Minibinder variants against 3-hydroxyacyl-[acyl-carrier-protein] dehydratase

The target was 3-hydroxyacyl-[acyl-carrier-protein] dehydratase from Gammaproteobacteria.

Target sequence: MVLERVVTIDPGHPALAGHFPGHPVVPGVLILGEVMNAIEAGLPNPVVSIPRVKFLSPLRPGEPVCIRIEPQEKGRVAFTCMAGVRRVAAGVMEIDASARAGSGGP

Starting binder sequence: QSKKENYEQMYRVYKFILKSIKGNGDYIDFSDLRGLFAGEDGKSSIDKILEKYEDKEINIDKLSPEEKKEIIKIIEEALEKLEKLIEEQ

Folding the sequences together gives this model.
Amino acid sequence: MVLERVVTIDPGHPALAGHFPGHPVVPGVLILGEVMNAIEAGLPNPVVSIPRVKFLSPLRPGEPVCIRIEPQEKGRVAFTCMAGVRRVAAGVMEIDASARAGSGGP
Amino acid sequence: QSKKENYEQMYRVYKFILKSIKGNGDYIDFSDLRGLFAGEDGKSSIDKILEKYEDKEINIDKLSPEEKKEIIKIIEEALEKLEKLIEEQ
């Protein structure tokens, strides 16, 4: 099962303007937050760790990014983030197979 | 999302990264560690670390104990800032 979700980080995002002024690049912490949102919207289990992350190219605010998630064995979930054909980020998150995150729906 | 919810999500991310860095047997592979952090958090210290590893993918296990400790400190300082921001909402 593979799930995909397209998101855009608003240039007015409070973490860009109110906390770290003047930065034109979306920090990886926000990208990983959107990956966690995609996982917890598409799967019934909460994210409990981030064992692997690669940041491959910068993402600009306003630039759409396609987040693809693919569940694997042992509670691992692979993710990739693509801006068009350009790889932005990739890695693995771990979910808690013994618990559920809310209703688990989109 | 509210400002508080955005800060809480950032907090979760940094907590999970910190857990993985401190955990035995966990593997973290950063090809651009500077890209993780918002704003100016730890950038000068991170730049100094990365100069030693030009052009190469950095596995956190390949860092010296001193470098790993510095990354942990940067993350802990970011968490402390986020705790204040969350409280202020």

All structures and binding outcomes described here were computed, and none was tested experimentally.

1. With A38->L and E40->P in a loop of the starting binder, predicted affinity fell. A38 had rested against target F20 and P27, whereas leucine found no stable partner. Proline at binder position 40 reached target F20, which apparently did not compensate. The starting design remained the template.

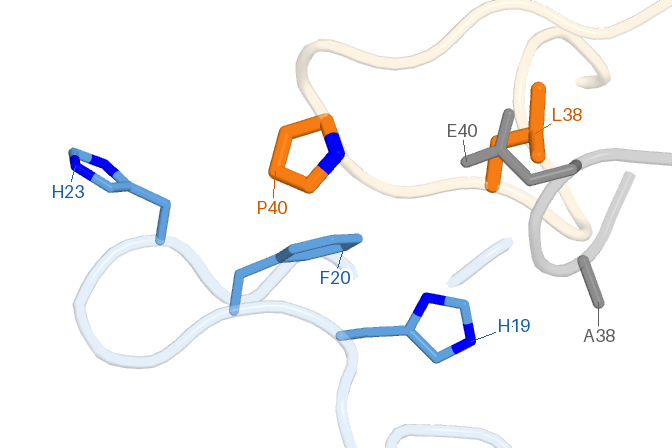
A38->L and E40->P near target H19, F20 and H23, with the old binder overlaid on the new pose, old side chains gray, new ones orange and target residues blue. Each close-up shows one of several predicted models, with close polar atoms joined by dashes; the text follows the consensus of the predictions, so the two can differ.

2. R12->H, V13->L, F16->Y and D41->F lowered predicted affinity sharply. In the binder's first helix, R12 had lain against target M36, formed a salt bridge with target E40 and hydrogen-bonded to the V47 backbone. The shorter, mostly neutral histidine did none of this, a likely source of the loss. L13 and Y16 kept their predecessors' contacts, and F41 did not engage the target.

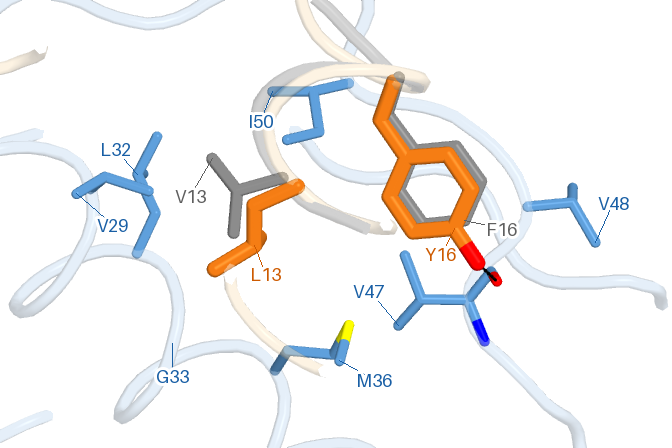
F16->Y and V13->L beside target V29, L32, M36, V47, V48 and I50.

3. D32->T and K43->R produced a large rise in predicted affinity. In the second helix, D32 had leaned on target F55, while threonine sat against target V53 and hydrogen-bonded to its backbone. A small, uncharged side chain with a hydroxyl and a methyl group plausibly suited this strand better. Position 43 made no lasting target contact, so T32 was the likelier contributor, although it was not tested alone. This variant became the template.

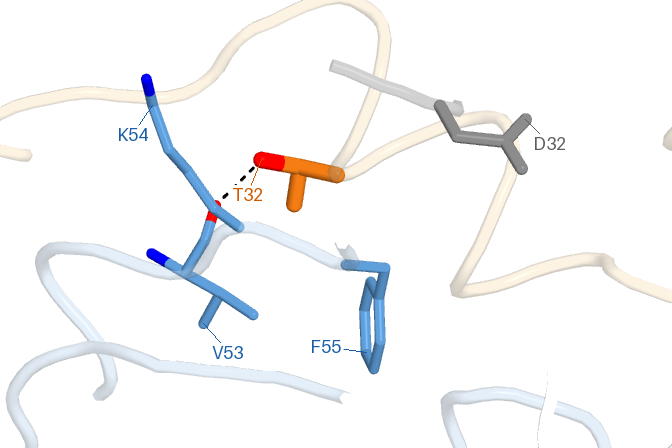
D32->T beside target V53, K54 and F55, with the old binder overlaid on the new pose.

4. After M10->Q, Y27->E, F30->A and K81->R, predicted affinity rose again. Q10 stayed on target V29 and L30 but left A15. In the loop, E27 remained against target R52, giving up the tyrosine's contact with K54 and its backbone hydrogen bond to P51. Positions 30 and 81 lay outside the interface. Glutamate may have complemented the basic target strand, but the contacts, which mostly diminished, did not explain the gain. All four mutations were carried into the new template.

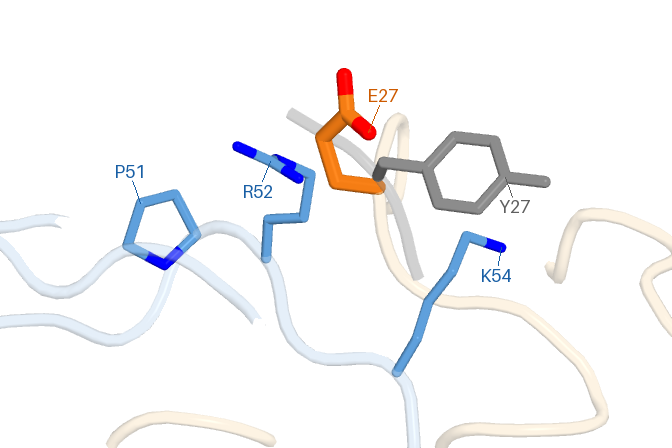
Y27->E beside target P51, R52 and K54.

5. The variant with Q10->R, F16->L, I28->A and G35->D showed a steep fall in predicted affinity. F16, in the first helix, had covered target M36 and the V47–I50 loop, and the smaller leucine no longer reached V47. A28 lost a faint contact with target I50 and P51. R10 kept the glutamine's partners and D35 added target F55, so thinner hydrophobic packing was one possible cause.

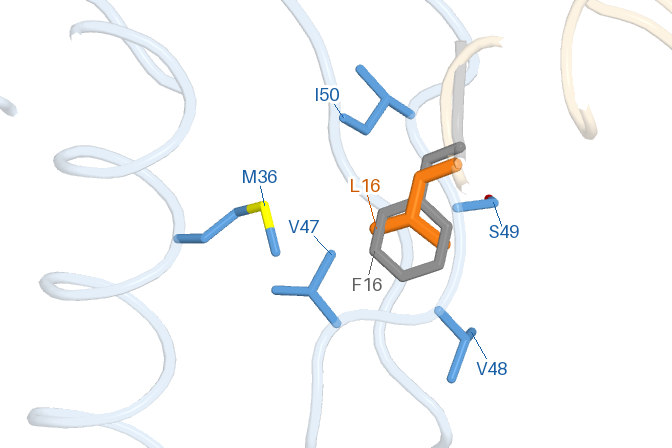
F16->L against target M36 and V47–I50.

6. E27->K, L36->E, A38->E and E57->Q also reduced predicted affinity greatly. E36 still touched target V29, but placed a charge by this nonpolar residue and lost the main-chain hydrogen bonds to target G28 and V29. Position 38 shifted from target V25 to F20. The salt bridges from binder E57 and D29 to target K54 disappeared. New backbone hydrogen bonds from K27 and D29 to the target's P51–F55 stretch seemed insufficient to offset these losses.

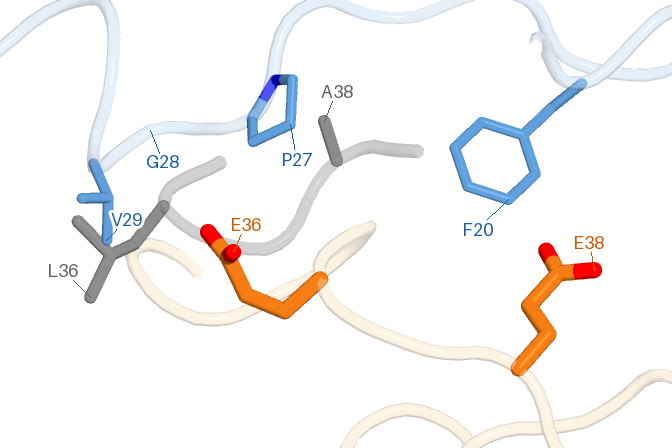
L36->E and A38->E near target F20, P27, G28 and V29, with the old binder overlaid on the new pose.

7. Combining Y14->E, F16->M, E27->L and G39->A caused a large drop in predicted affinity. E14 still met target V29, M16 spanned the same patch as phenylalanine, and L27 stayed by target R52. Around A39, the binder loop lost its hold on target V25 and P27. That loss, or the replacement of two aromatic rings by flexible side chains on nonpolar surfaces, may have contributed.

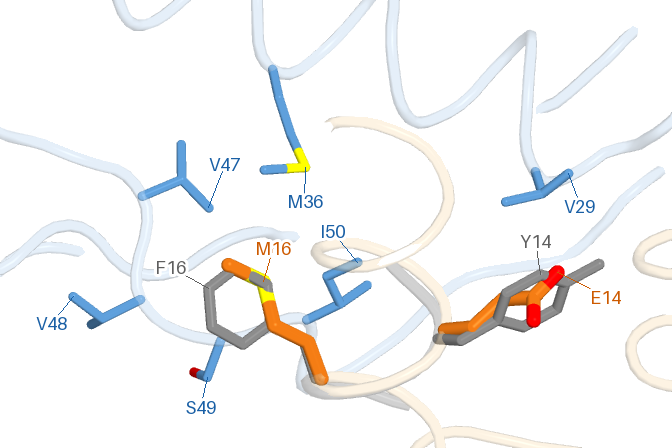
F16->M and Y14->E beside target V29, M36 and V47–I50.

8. With Q9->F, Q10->E, F16->I and A38->Q, predicted affinity fell markedly. The β-branched I16 reached neither target M36 nor V47, and binder S20 lost its hydrogen bond to the target I50 backbone. F9 occupied the glutamine's site but could not hydrogen-bond to target N37. E10 traded target V29 for H13, and Q38 stayed on target V25. Together these changes suggested a less well seated first helix.

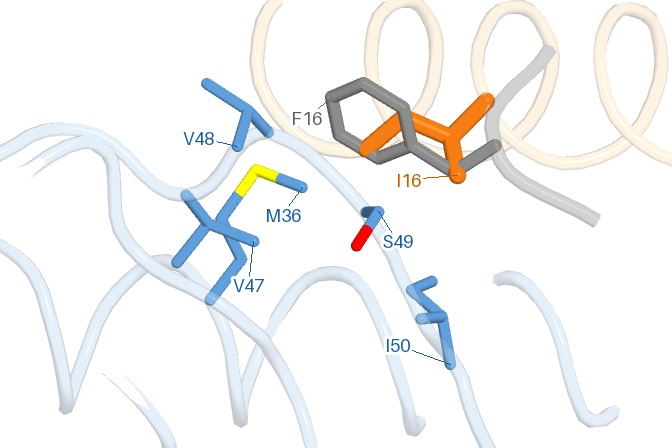
F16->I against target M36 and V47–I50.

9. Y7->F and F16->Y left predicted affinity essentially unchanged. Position 7 had no persistent target contact. Y16 preserved the phenylalanine's packing and added a hydrogen bond to the target V47 backbone, with no evident net benefit. Tyrosine thus appeared tolerated and was probably not the main liability in variant 2. The template was retained.

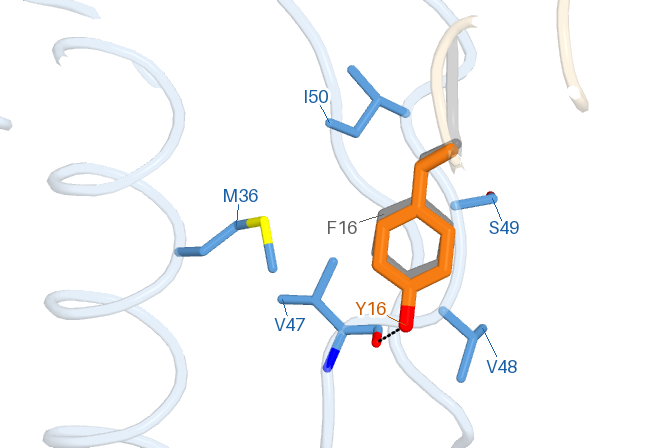
F16->Y against target M36 and V47–I50.

10. F16->L together with G39->D lowered predicted affinity. Leucine kept target M36, V48 and I50 but missed V47 and S49, consistent with a need for a broader side chain. D39 lost the glycine's light contact with target F20 and V25, and neighboring binder E40 left target P27, so the loop may have shared responsibility.

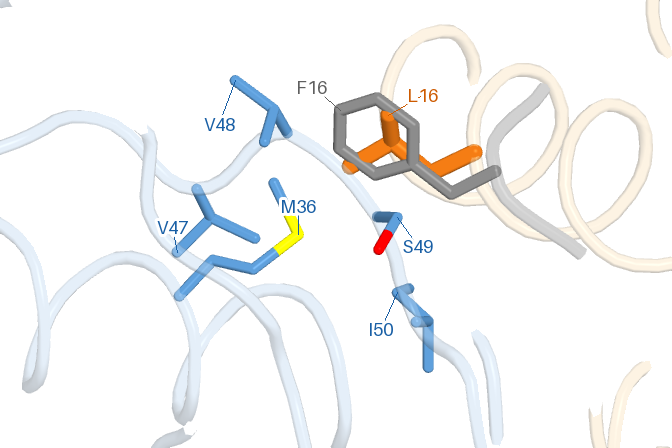
F16->L beside target M36 and V47–I50.

11. On introducing Q10->M, F16->Q, E27->Y and T32->E, predicted affinity dropped substantially. The polar Q16 hydrogen-bonded to the target S49 backbone but abandoned M36 and V47, probably a poor exchange on this hydrophobic patch. E32 bonded to the backbone of target F55 instead of V53. Of the two reversions, M10 regained target A15, whereas Y27 only grazed target P51.

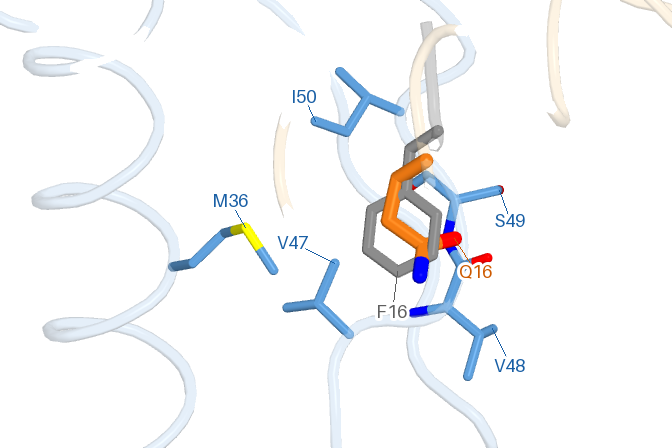
F16->Q against target M36 and V47–I50.

12. R12->E, Y14->N, S31->T and A38->L brought a severe fall in predicted affinity. E12 lost all of the arginine's interactions, as might be expected for an acid replacing the partner of target E40. N14 scarcely reached target V29, and neither T31 nor L38 held a contact. The salt bridge between binder D29 and target K54 was also lost, so the damage was spread across the interface.

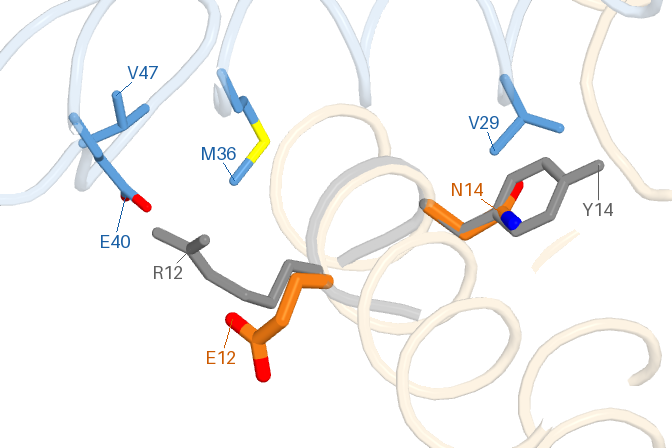
R12->E and Y14->N near target V29, M36, E40 and V47.

13. Predicted affinity declined with K19->I, I28->V, A38->V and E40->D. Positions 19 and 28 had been only marginally involved. V38 lay against target P27 rather than V25, while the shorter D40 lost the contact that binder E40 had made with P27. The loop may therefore have fitted this edge of the site less well.

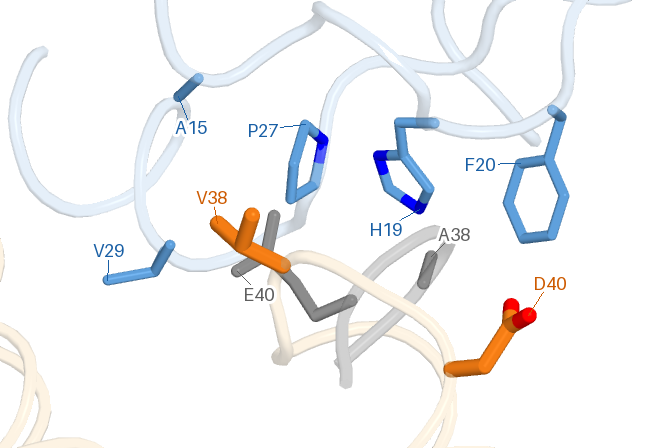
A38->V and E40->D near target H19, F20 and P27, with the old binder overlaid on the new pose.

14. Q1->M, R12->Y, F16->Y and L36->F decreased predicted affinity. Y12 reproduced none of the arginine's contacts, and M1 lost the hydrogen bond to target N37. F36 extended to target G28, L32 and F55 but dropped the backbone bond to V29. Since Y16 had been tolerated in variant 9, the other mutations were more likely responsible.

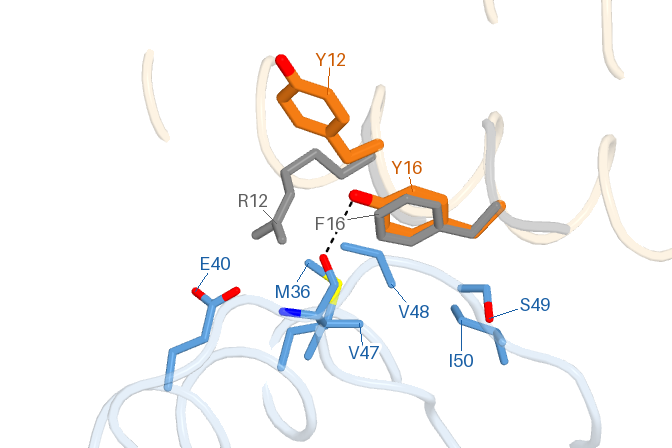
F16->Y and R12->Y beside target M36, E40 and V47–I50.

15. K3->L, Q9->H, Q10->I and E40->I led to much lower predicted affinity. L3, I10 and I40 retained the previous partners, while H9 stayed close to target N37 without hydrogen-bonding to it. Further along the first helix, binder I17 and S20 both disengaged from target I50, suggesting that the helix had shifted.

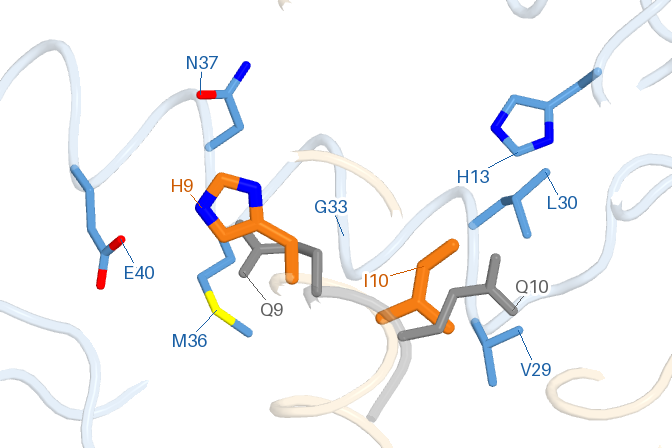
Q9->H and Q10->I near target V29, L30, G33, M36 and N37.

16. The pair E27->F and L36->F reduced predicted affinity. F27 merely brushed target R52, against which glutamate had rested. As in variant 14, F36 contacted more of the target, including L32 and F55, but lost the main-chain bond to target V29. The bulkier ring may have disturbed this backbone pairing, although its effect was not separated from that of F27.

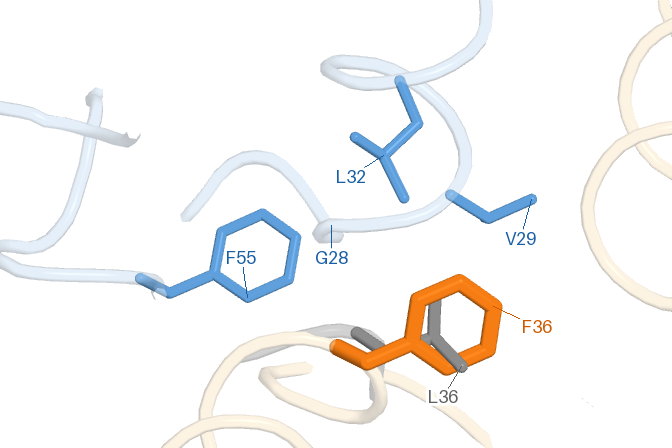
L36->F among target G28, V29, L32 and F55.

17. With Q9->E, E27->Q, D29->P and L36->V, predicted affinity went down. E9 kept the hydrogen bond to target N37 but brought a negative charge close to target E34. Q27 left target R52, and P29 removed a salt bridge to target K54. V36 preserved the backbone bonds to target G28 and V29, making poorer charge matching the more plausible explanation.

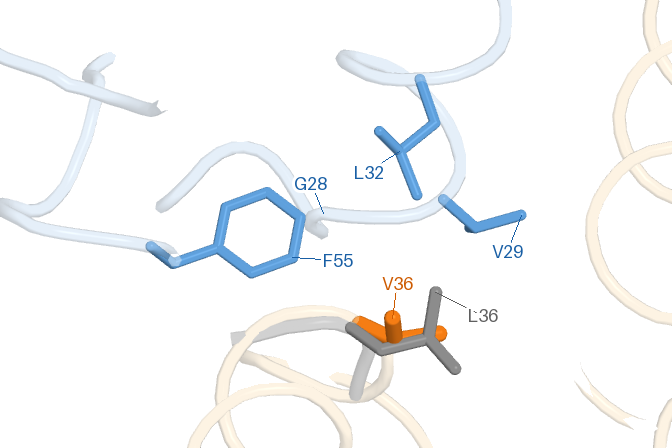
L36->V among target G28, V29, L32 and F55.

18. Q9->S, E27->D, G35->T and A38->W gave a fall in predicted affinity. Serine appeared too short to bond with target N37. D27 stayed on target R52 and added a backbone bond to P51, while T35 gained target F55 and W38 gained F20. These additions came with the loss of binder I17's contact with target I50 and of the salt bridge from binder D29 to target K54.

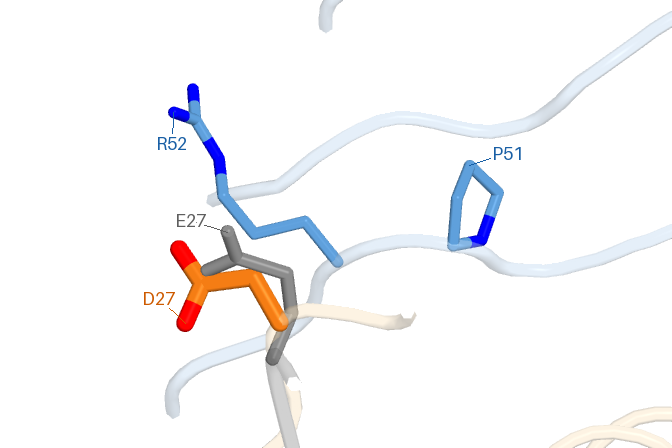
E27->D beside target P51 and R52.

The best design was variant 4, which carried M10->Q, Y27->E, F30->A, D32->T, K43->R and K81->R. Its interface was modelled with confidence, and its predicted affinity was far above that of the starting binder.

Final binder sequence: QSKKENYEQQYRVYKFILKSIKGNGDEIDASTLRGLFAGEDGRSSIDKILEKYEDKEINIDKLSPEEKKEIIKIIEEALERLEKLIEEQ

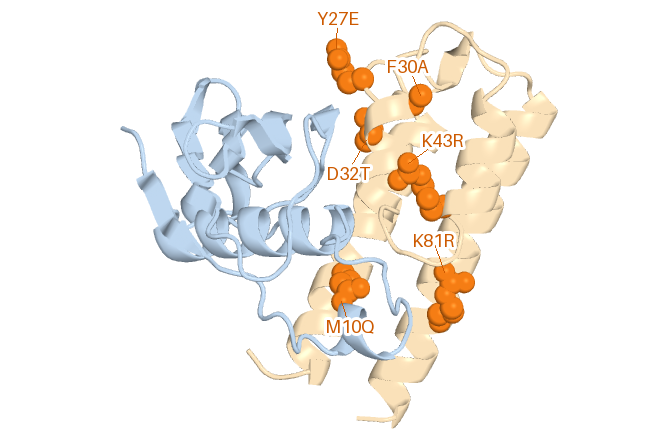
The final complex, with the target pale blue, the binder pale orange and side chains that differ from the start shown as orange spheres.

Because mutations were always combined, preferences at single positions were inferred. In the binder's first helix, the predictions favored an aromatic residue, phenylalanine or tyrosine, at position 16 over target M36 and V47–I50. They also favored arginine at 12 opposite target E40 and glutamine at 9 to hydrogen-bond with target N37. Binder V13, Y14 and I17 supplied further packing on target V29, L32, M36 and I50.

Along the target's R52–F55 strand, the predictions favored a small, neutral threonine at binder position 32 and acidic residues at 27, 29 and 57. Binder G35 and L36 paired with the backbone of target G28 and V29, with an aliphatic side chain at 36 preserving that pairing, and small residues were preferred at 38 and 39. Changes associated with weaker predicted binding included replacing R12, placing a nonaromatic residue at 16, enlarging A38, and introducing an acid at binder position 9 or 36. Additional contacts elsewhere did not make up for such changes.